Recognition of a single-stranded DNA-binding protein by a nanobody

The target is a single-stranded DNA-binding protein from Neisseriaceae. Its site is a surface of β-strands and adjoining loops, where aliphatic and aromatic side chains mix with threonines and lysines. All structures and outcomes described here are computed, and none comes from a laboratory measurement.

Target sequence: MIDGVLSGKLLLPPKTMYTVRGTEYVIAKMTVYGYANSNLQVENLDGDIIAFDRAVCAELKNKKQGDVFSILGTITPILKKKPSTGQELPLTLYITARKLYDGYVTDQARGKGKIFQVLGC

Starting nanobody: DVQLVESGGGLVQAGGSLRVSCAASGRISPFYFRGWFRQAPGKEREFVAAIFTDDGSAYYADSVKGRFTISRDSAKNTVYLQMNSLKPEDTAVYYCAAIMFGFVEDVDEEDNVDYWGQGTQVTVSS

Residues are numbered sequentially along each chain, not by an antibody scheme. All three of the binder's recognition loops (CDRs) meet the target at the start. CDR1 lies against target Tyr25, Ile50 and Phe52, CDR2 hydrogen-bonds to the stretch from Thr19 to Thr23, and CDR3 reaches from Met17 and Ile27 to Tyr94, Lys80 and Lys82. Each trial alters the current lead, the best design so far, and is compared with it. Changed residues always belong to the binder.

Trial 1. Changing phenylalanine 52 to tyrosine and tyrosine 59 to phenylalanine in CDR2, with glutamate 110 to threonine in CDR3, reduces predicted binding. In the current lead, binder Phe52 rests on target Thr19, Thr23 and Phe52, Tyr59 hydrogen-bonds to the backbone of target Val20, and Glu110 touches target Pro83. Phenylalanine lacks the hydroxyl for that bond, a possible cost, but the variant has no reliable pose to confirm it.

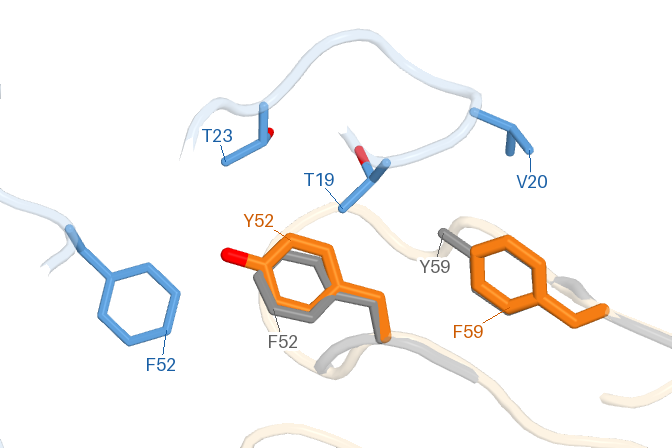
Phenylalanine 52 to tyrosine and tyrosine 59 to phenylalanine, overlaid on the earlier pose, with old side chains gray, new ones orange, and target Thr19, Val20, Thr23 and Phe52 blue. Each close-up shows one of several predicted models, with close polar atoms joined by dashes; a bond that most other predictions lack is treated as absent in the text.

Trial 2. With serine 57 to leucine and alanine 58 to glycine in CDR2, and glycine 102 to lysine in CDR3, computed binding goes down. Leucine cannot reproduce the hydrogen bonds from Ser57 to target Thr19 and the Arg21 backbone. Ala58 only grazes target Val20, while Gly102 bonds through its backbone to target Tyr25. The variant's placement is uncertain, leaving the cause open.

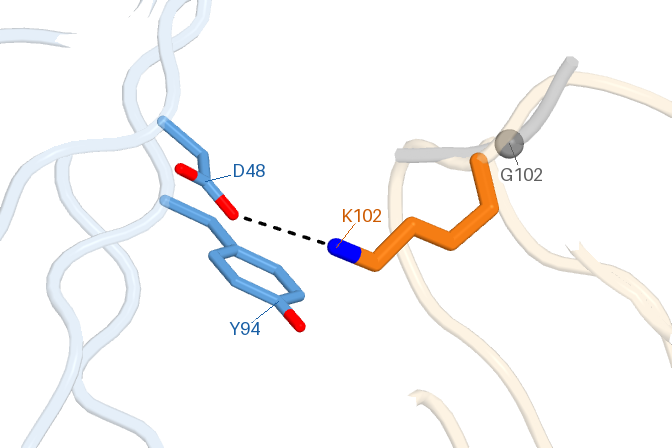
Glycine 102 to lysine, with target Asp48 and Tyr94.

Trial 3. Phenylalanine 33 to valine in CDR1 and valine 113 to glutamine in CDR3 make the modelled interaction weaker. Phe33 lies against target Tyr25, whereas Val113 hardly reaches target Lys80. Loss of the contact between aromatic rings is a plausible cause, though the new contacts cannot be assigned.

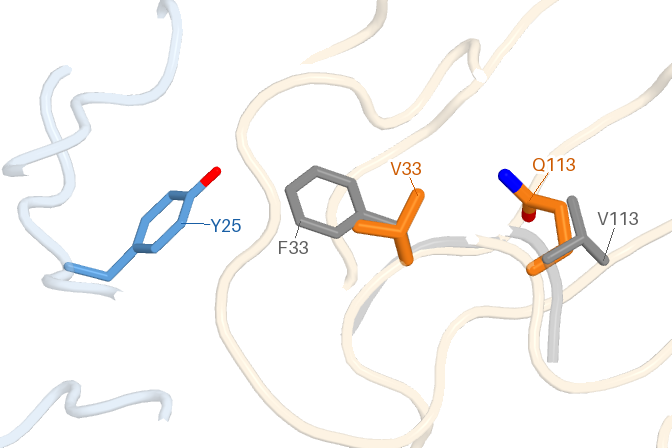
Phenylalanine 33 to valine and valine 113 to glutamine, overlaid on the earlier pose, with target Tyr25.

Trial 4. A variant carrying serine 57 to tyrosine in CDR2 and methionine 100 to tryptophan in CDR3 is predicted to bind more weakly. Bulky rings replace both the small hydroxyl bonded to target Thr19 and the flexible chain resting on target Thr76 and Tyr94. Crowding is possible, but no dependable pose emerges.

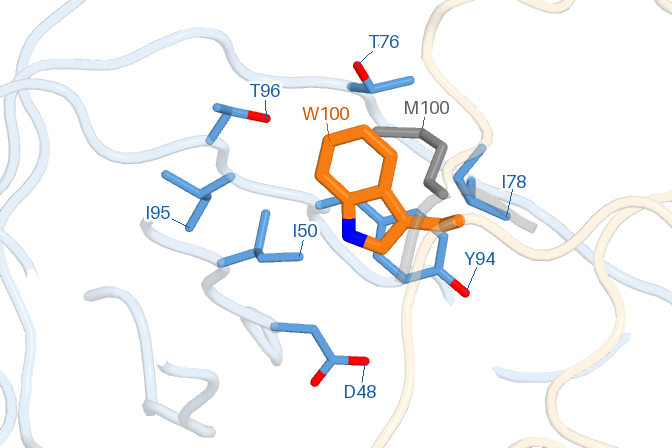
Methionine 100 to tryptophan, with target Ile50, Thr76, Ile78 and Tyr94.

Trial 5. Phenylalanine 52 to leucine and tyrosine 59 to tryptophan, both in CDR2, lower computed binding. The first removes the ring beside target Thr19, Thr23 and Phe52, and the second removes the hydroxyl bonded to target Val20. Keeping these positions hydrophobic seems insufficient, although the variant's geometry is unresolved.

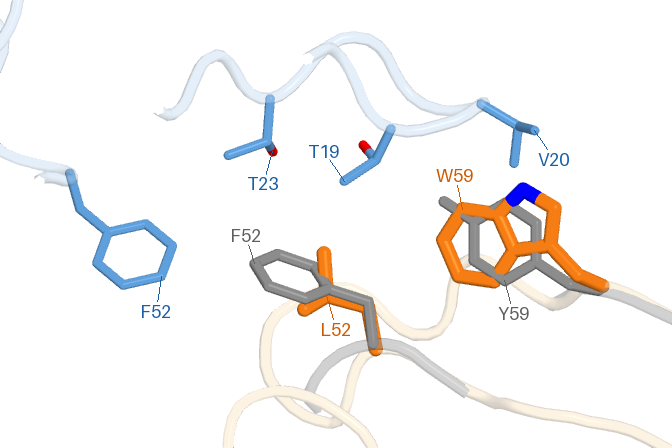
Phenylalanine 52 to leucine and tyrosine 59 to tryptophan, overlaid on the earlier pose, with target Thr19, Val20, Thr23 and Phe52.

Trial 6. Tyrosine 32 to leucine in CDR1 joins methionine 100 to leucine and valine 104 to proline in CDR3, and predicted binding is reduced. Tyr32 covers target Ile50 and Phe52 and hydrogen-bonds to Thr96, a double role leucine cannot fill. Leu100 may fit target Thr76 and Tyr94 less well than methionine, while Val104 has only marginal contact to lose. Without a trustworthy pose, these remain inferences.

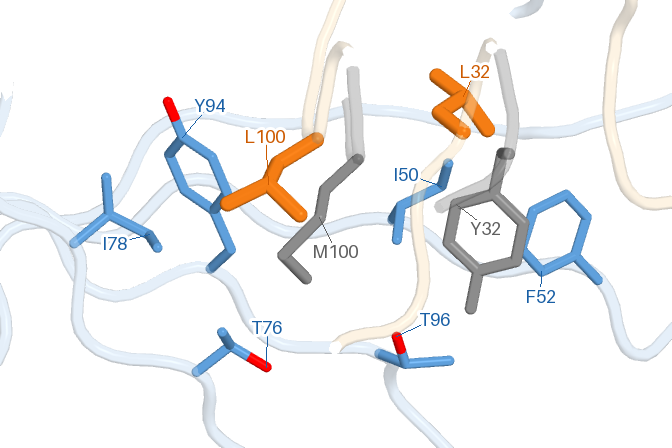
Methionine 100 to leucine and tyrosine 32 to leucine, with target Ile50, Phe52, Thr76, Tyr94 and Thr96.

Trial 7. With proline 30 to isoleucine in CDR1 and aspartate 114 to alanine in CDR3, the modelled interaction gets much stronger. Where proline only brushes the target, Ile30 settles against its Met1 and Thr76. Ala114 gives up a salt bridge to target Lys80 and a hydrogen bond to Tyr94, and touches Ile78 instead. Binder Phe31 now reaches target Tyr94, and binder Met100 meets Lys80. Better nonpolar packing may outweigh the lost polar bonds, which must compete with water. Both changes pass into the current lead.

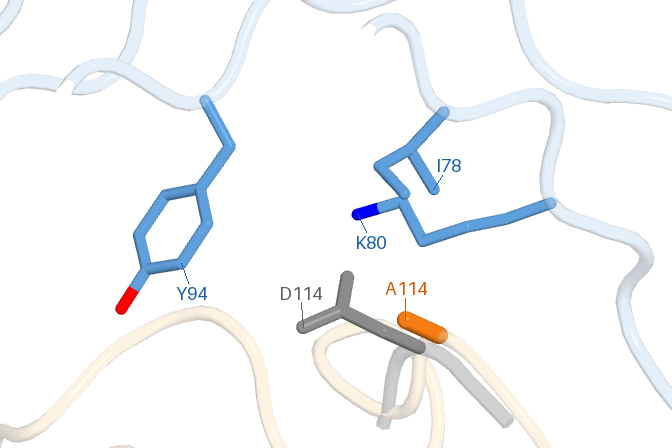
Aspartate 114 to alanine, with target Ile78, Lys80 and Tyr94.

Trial 8. Serine 57 to threonine in CDR2 and asparagine 112 to aspartate in CDR3 send computed binding sharply down. Thr57 touches target Thr19 but loses serine's hydrogen bonds to that residue and to the backbone of Val20 and Arg21. Binder Tyr59 also releases Val20, while position 112 stays peripheral. Threonine keeps a hydroxyl, but its extra methyl may prevent the close approach these bonds need.

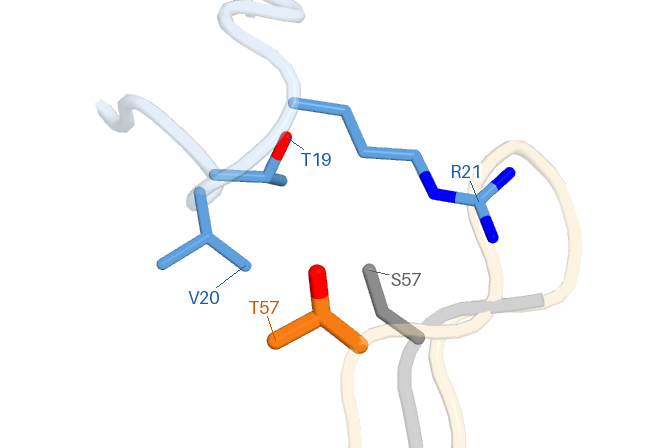
Serine 57 to threonine, with target Thr19, Val20 and Arg21.

Trial 9. Tyrosine 32 to valine, serine 57 to aspartate and glycine 102 to alanine, one in each CDR, greatly reduce predicted binding. Valine offers target Ile50 and Phe52 less surface than tyrosine, and a carboxylate cannot donate hydrogen bonds as Ser57 does. Alanine adds a methyl where the backbone bonds to target Tyr25. The variant cannot be placed reliably, so these effects are conjectural.

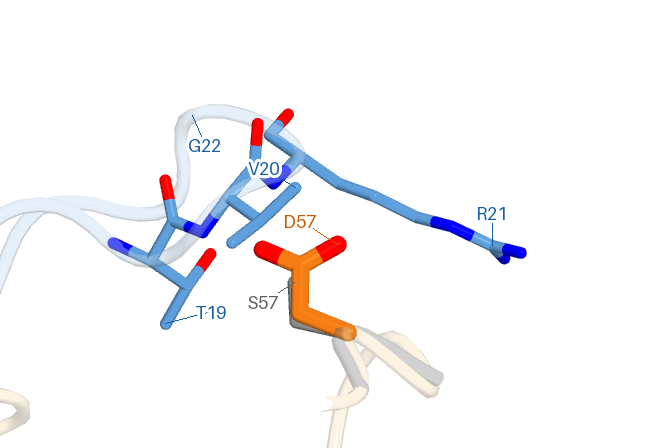
Serine 57 to aspartate, overlaid on the earlier pose, with target Thr19, Val20, Arg21 and Gly22.

Trial 10. After phenylalanine 52 to tyrosine and glycine 56 to proline in CDR2, the nanobody is predicted to bind far more weakly. Tyrosine adds a hydroxyl to the ring facing target Thr19, Thr23 and Phe52. Gly56 scarcely contacts target Arg21, but proline restricts the backbone and could distort the loop. No convincing pose distinguishes these possibilities.

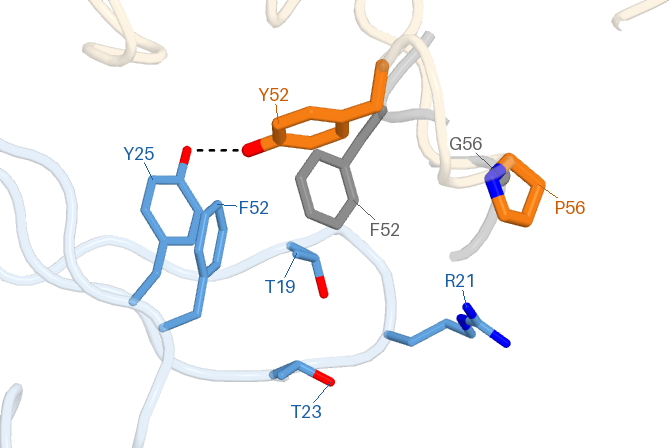
Phenylalanine 52 to tyrosine and glycine 56 to proline, with target Thr19, Arg21, Thr23, Tyr25 and Phe52.

Trial 11. Glycine 56 to tryptophan and serine 57 to threonine, neighbors in CDR2, leave the modelled interaction much weaker. The tryptophan finds no stable partner. Thr57 leans on target Thr19 and Val20 without serine's hydrogen bonds, and binder Tyr59 and Ile30 lose target Val20 and Met1, respectively. The same losses occur in trial 8, which casts suspicion on the shared threonine.

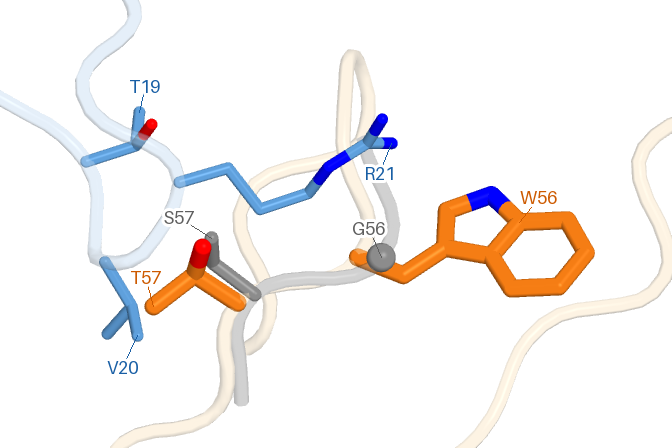
Serine 57 to threonine and glycine 56 to tryptophan, with target Thr19, Val20 and Arg21.

Trial 12. Aspartate 55 to alanine and tyrosine 59 to histidine in CDR2 bring a large drop in computed binding. Ala55 touches target Thr19 but lacks aspartate's hydrogen bonds to Thr19, Thr23 and Arg21, and His59 no longer holds Val20. The binder shifts, and its Phe31 leaves target Tyr94. A new salt bridge from binder Glu105 to target Lys15 apparently cannot make up for the loosened CDR2.

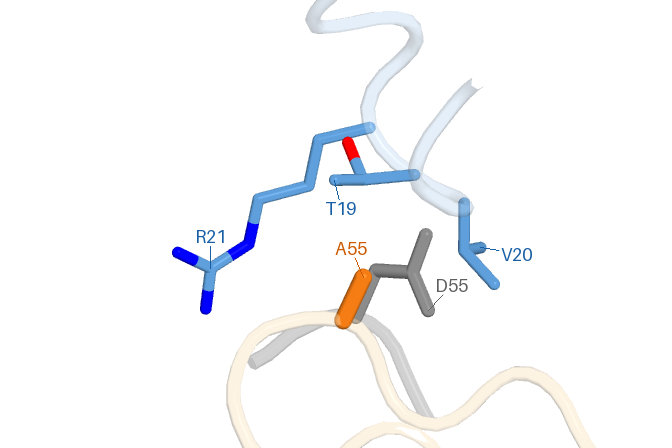
Aspartate 55 to alanine, with the old binder overlaid on the new pose, beside target Thr19, Val20 and Arg21.

Trial 13. When serine 57 to glutamate in CDR2 accompanies phenylalanine 103 to valine in CDR3, predicted binding is greatly reduced. Glu57 keeps serine's hydrogen-bond partners, although binder Asp55 loses its bonds to target Thr19 and Thr23. Phe103 spreads across target Lys15, Met17 and Ile27, whereas valine only skims Met17. Either the lost packing or the disturbed CDR2 bonds could account for the decline.

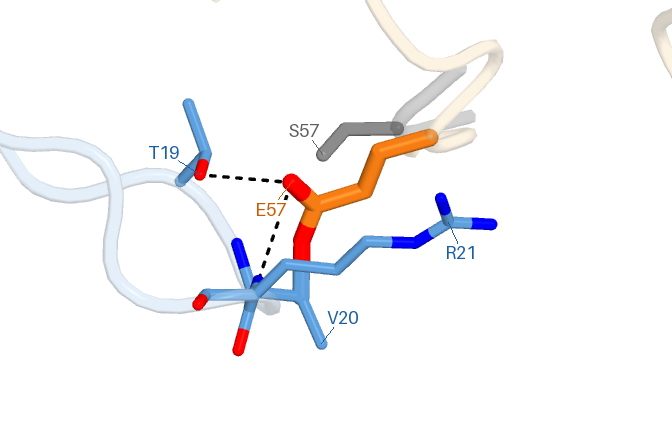
Serine 57 to glutamate, with target Thr19, Val20 and Arg21.

Trial 14. With aspartate 54 to leucine in CDR2 and glycine 102 to methionine in CDR3, computed binding goes up. Asp54 has no lasting contact, but leucine lies against target Phe52, a good match of aliphatic chain and aromatic ring. Met102 simply preserves the backbone bond to target Tyr25. The contacts point to leucine, although the trial does not separate the changes. Both are carried forward.

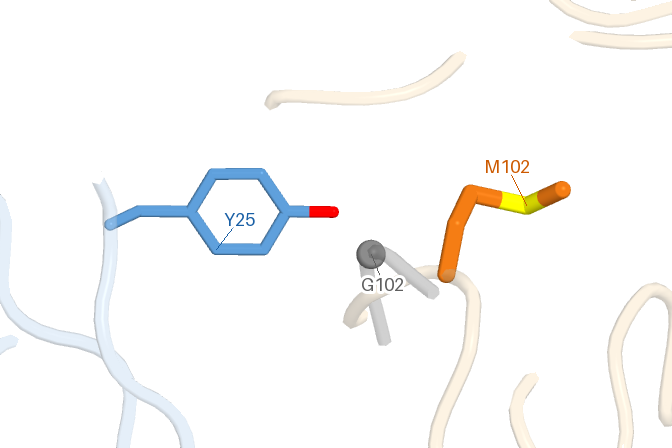
Glycine 102 to methionine, with target Tyr25.

Trial 15. Phenylalanine 31 to histidine in CDR1 and phenylalanine 101 to leucine in CDR3 make the modelled interaction far weaker. Phe31 rests on target Ile78 and Tyr94, and Phe101 on target Ile27 and Asp48. Their replacements merely graze Ile78 and Ile50, respectively, and binder Phe33 loses target Tyr25. Broad nonpolar rings probably cover these strands better than smaller or more polar groups.

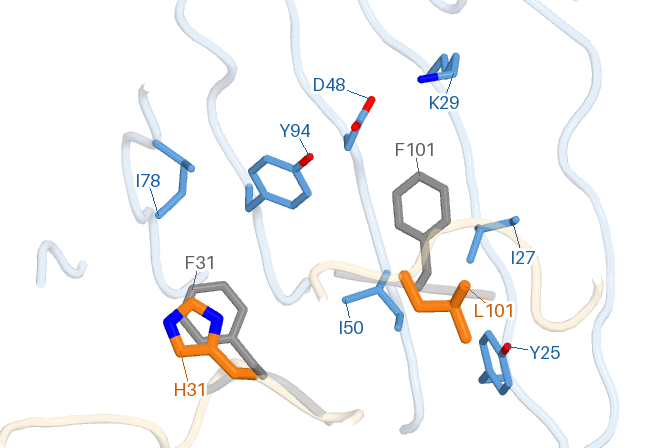
Phenylalanine 101 to leucine and phenylalanine 31 to histidine, with target Ile27, Asp48, Ile50, Ile78 and Tyr94.

Trial 16. Given phenylalanine 52 to asparagine in CDR2, with methionine 102 to leucine and valine 104 to proline in CDR3, the nanobody is predicted to bind more tightly. The pose shifts, and Asn52 trades the ring's packing for a hydrogen bond to target Tyr25. Pro104 meets target Lys15 and Met17, where valine meets Ile27. Binder Leu54 gains contact with Tyr25 and a backbone bond to target Val20. These gains seem to outweigh losses that include the bonds from position 102 to Tyr25 and from binder Tyr32 to target Thr96. All three changes enter the current lead, including a proline discarded with different partners in trial 6.

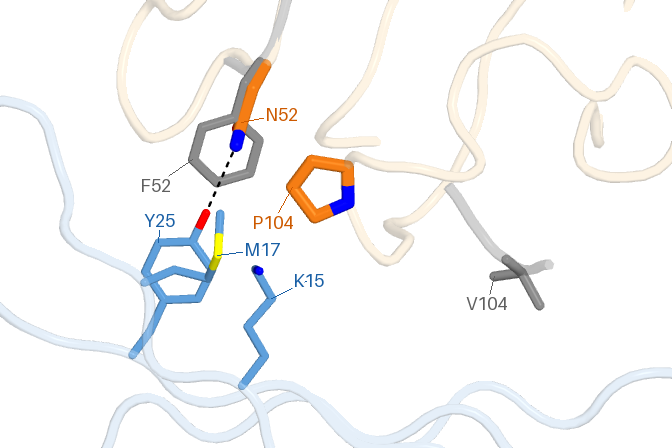
Phenylalanine 52 to asparagine and valine 104 to proline, with the old binder overlaid on the new pose, beside target Lys15, Met17 and Tyr25.

Trial 17. Tyrosine 32 to leucine, leucine 54 to isoleucine and alanine 114 to aspartate, spanning the three CDRs, reduce predicted binding. Position 32 leaves target Ile50 and Phe52 for Tyr25. Ile54 keeps its packing but loses the backbone bond to target Val20, perhaps because it branches nearer the main chain. Asp114 recovers its bonds to target Lys80 and Tyr94, yet binder Phe31 loses target Ile78. As in trial 7, Phe31 packs more fully in the design without this aspartate.

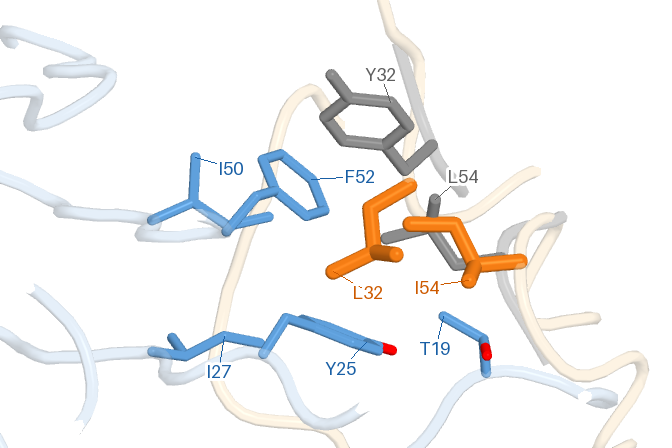
Leucine 54 to isoleucine and tyrosine 32 to leucine, with target Thr19, Tyr25, Ile50 and Phe52.

Trial 18. With leucine 54 to phenylalanine in CDR2 and glutamate 110 to alanine in CDR3, computed binding goes down steeply. Phe54 touches target Thr19, Thr23, Tyr25 and Phe52, but the backbone bond to Val20 disappears, as does the bond from binder Asn52 to Tyr25. Ala110 loses target Pro83. Although binder Tyr32 and Asp55 regain hydrogen bonds, the larger ring may unseat CDR2, and the lost Pro83 contact may also matter.

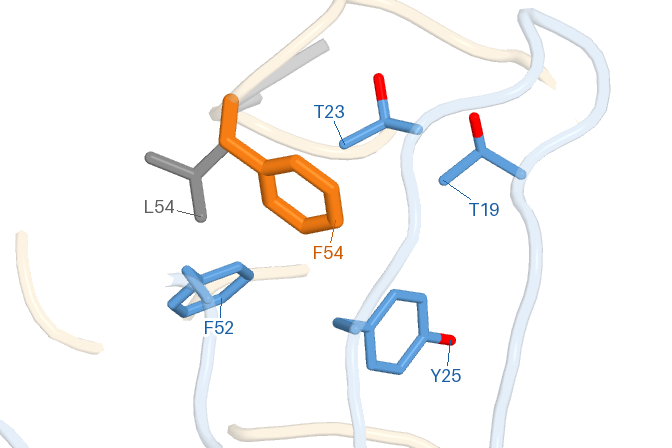
Leucine 54 to phenylalanine, with the old binder overlaid on the new pose, beside target Thr19, Thr23, Tyr25 and Phe52.

The best design is that of trial 16, which differs from the start by Ile30, Asn52, Leu54, Leu102, Pro104 and Ala114. It is predicted to bind far more tightly than the starting nanobody, and its interface is modelled with confidence.

Final nanobody: DVQLVESGGGLVQAGGSLRVSCAASGRISIFYFRGWFRQAPGKEREFVAAINTLDGSAYYADSVKGRFTISRDSAKNTVYLQMNSLKPEDTAVYYCAAIMFLFPEDVDEEDNVAYWGQGTQVTVSS

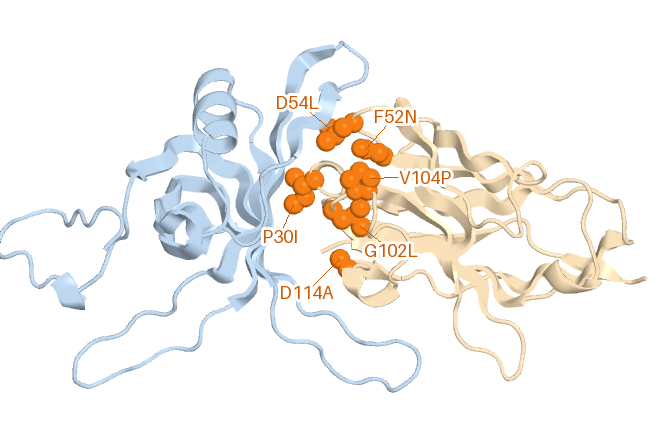
The final complex, with the target pale blue, the binder pale orange and the side chains that differ from the start as orange spheres.

The predictions favor broad nonpolar coverage of the target's strands. Aromatic rings supply much of it: binder Phe31 on target Ile78, Tyr32 on target Ile50 and Phe52, Phe101 on target Ile27, Asp48 through Ile50 and Tyr94, and Phe103 on target Lys15 and Ile27 through Lys29. The binder's flexible Met100 covers target Thr76, Ile78 and Tyr94, and its compact Pro104 meets Lys15 and Met17. At the adjoining target loop, binder Asp111 forms a salt bridge with Lys82, while binder Arg45, Glu110 and Trp116 rest against Pro83. Isoleucine at 30 and alanine at 114 are favored as a pair, although neither is a main contact in the final pose.

In CDR2, the predictions favor a close fit with hydrogen bonding: a small polar Asn52 bonded to target Tyr25, and a Leu54 that lies on target Tyr25 and Phe52 while its backbone pairs with Val20. They disfavor shrinking the aromatic residues of CDR1 and CDR3, or putting isoleucine or phenylalanine at 54. Every variant that replaces Asp55, Ser57, Tyr59, Met100 or Glu110 also has weaker predicted binding, although Ser57 and Tyr59 are not among the final contacts. Because the changes always come in groups, these preferences apply most securely to the combinations tried.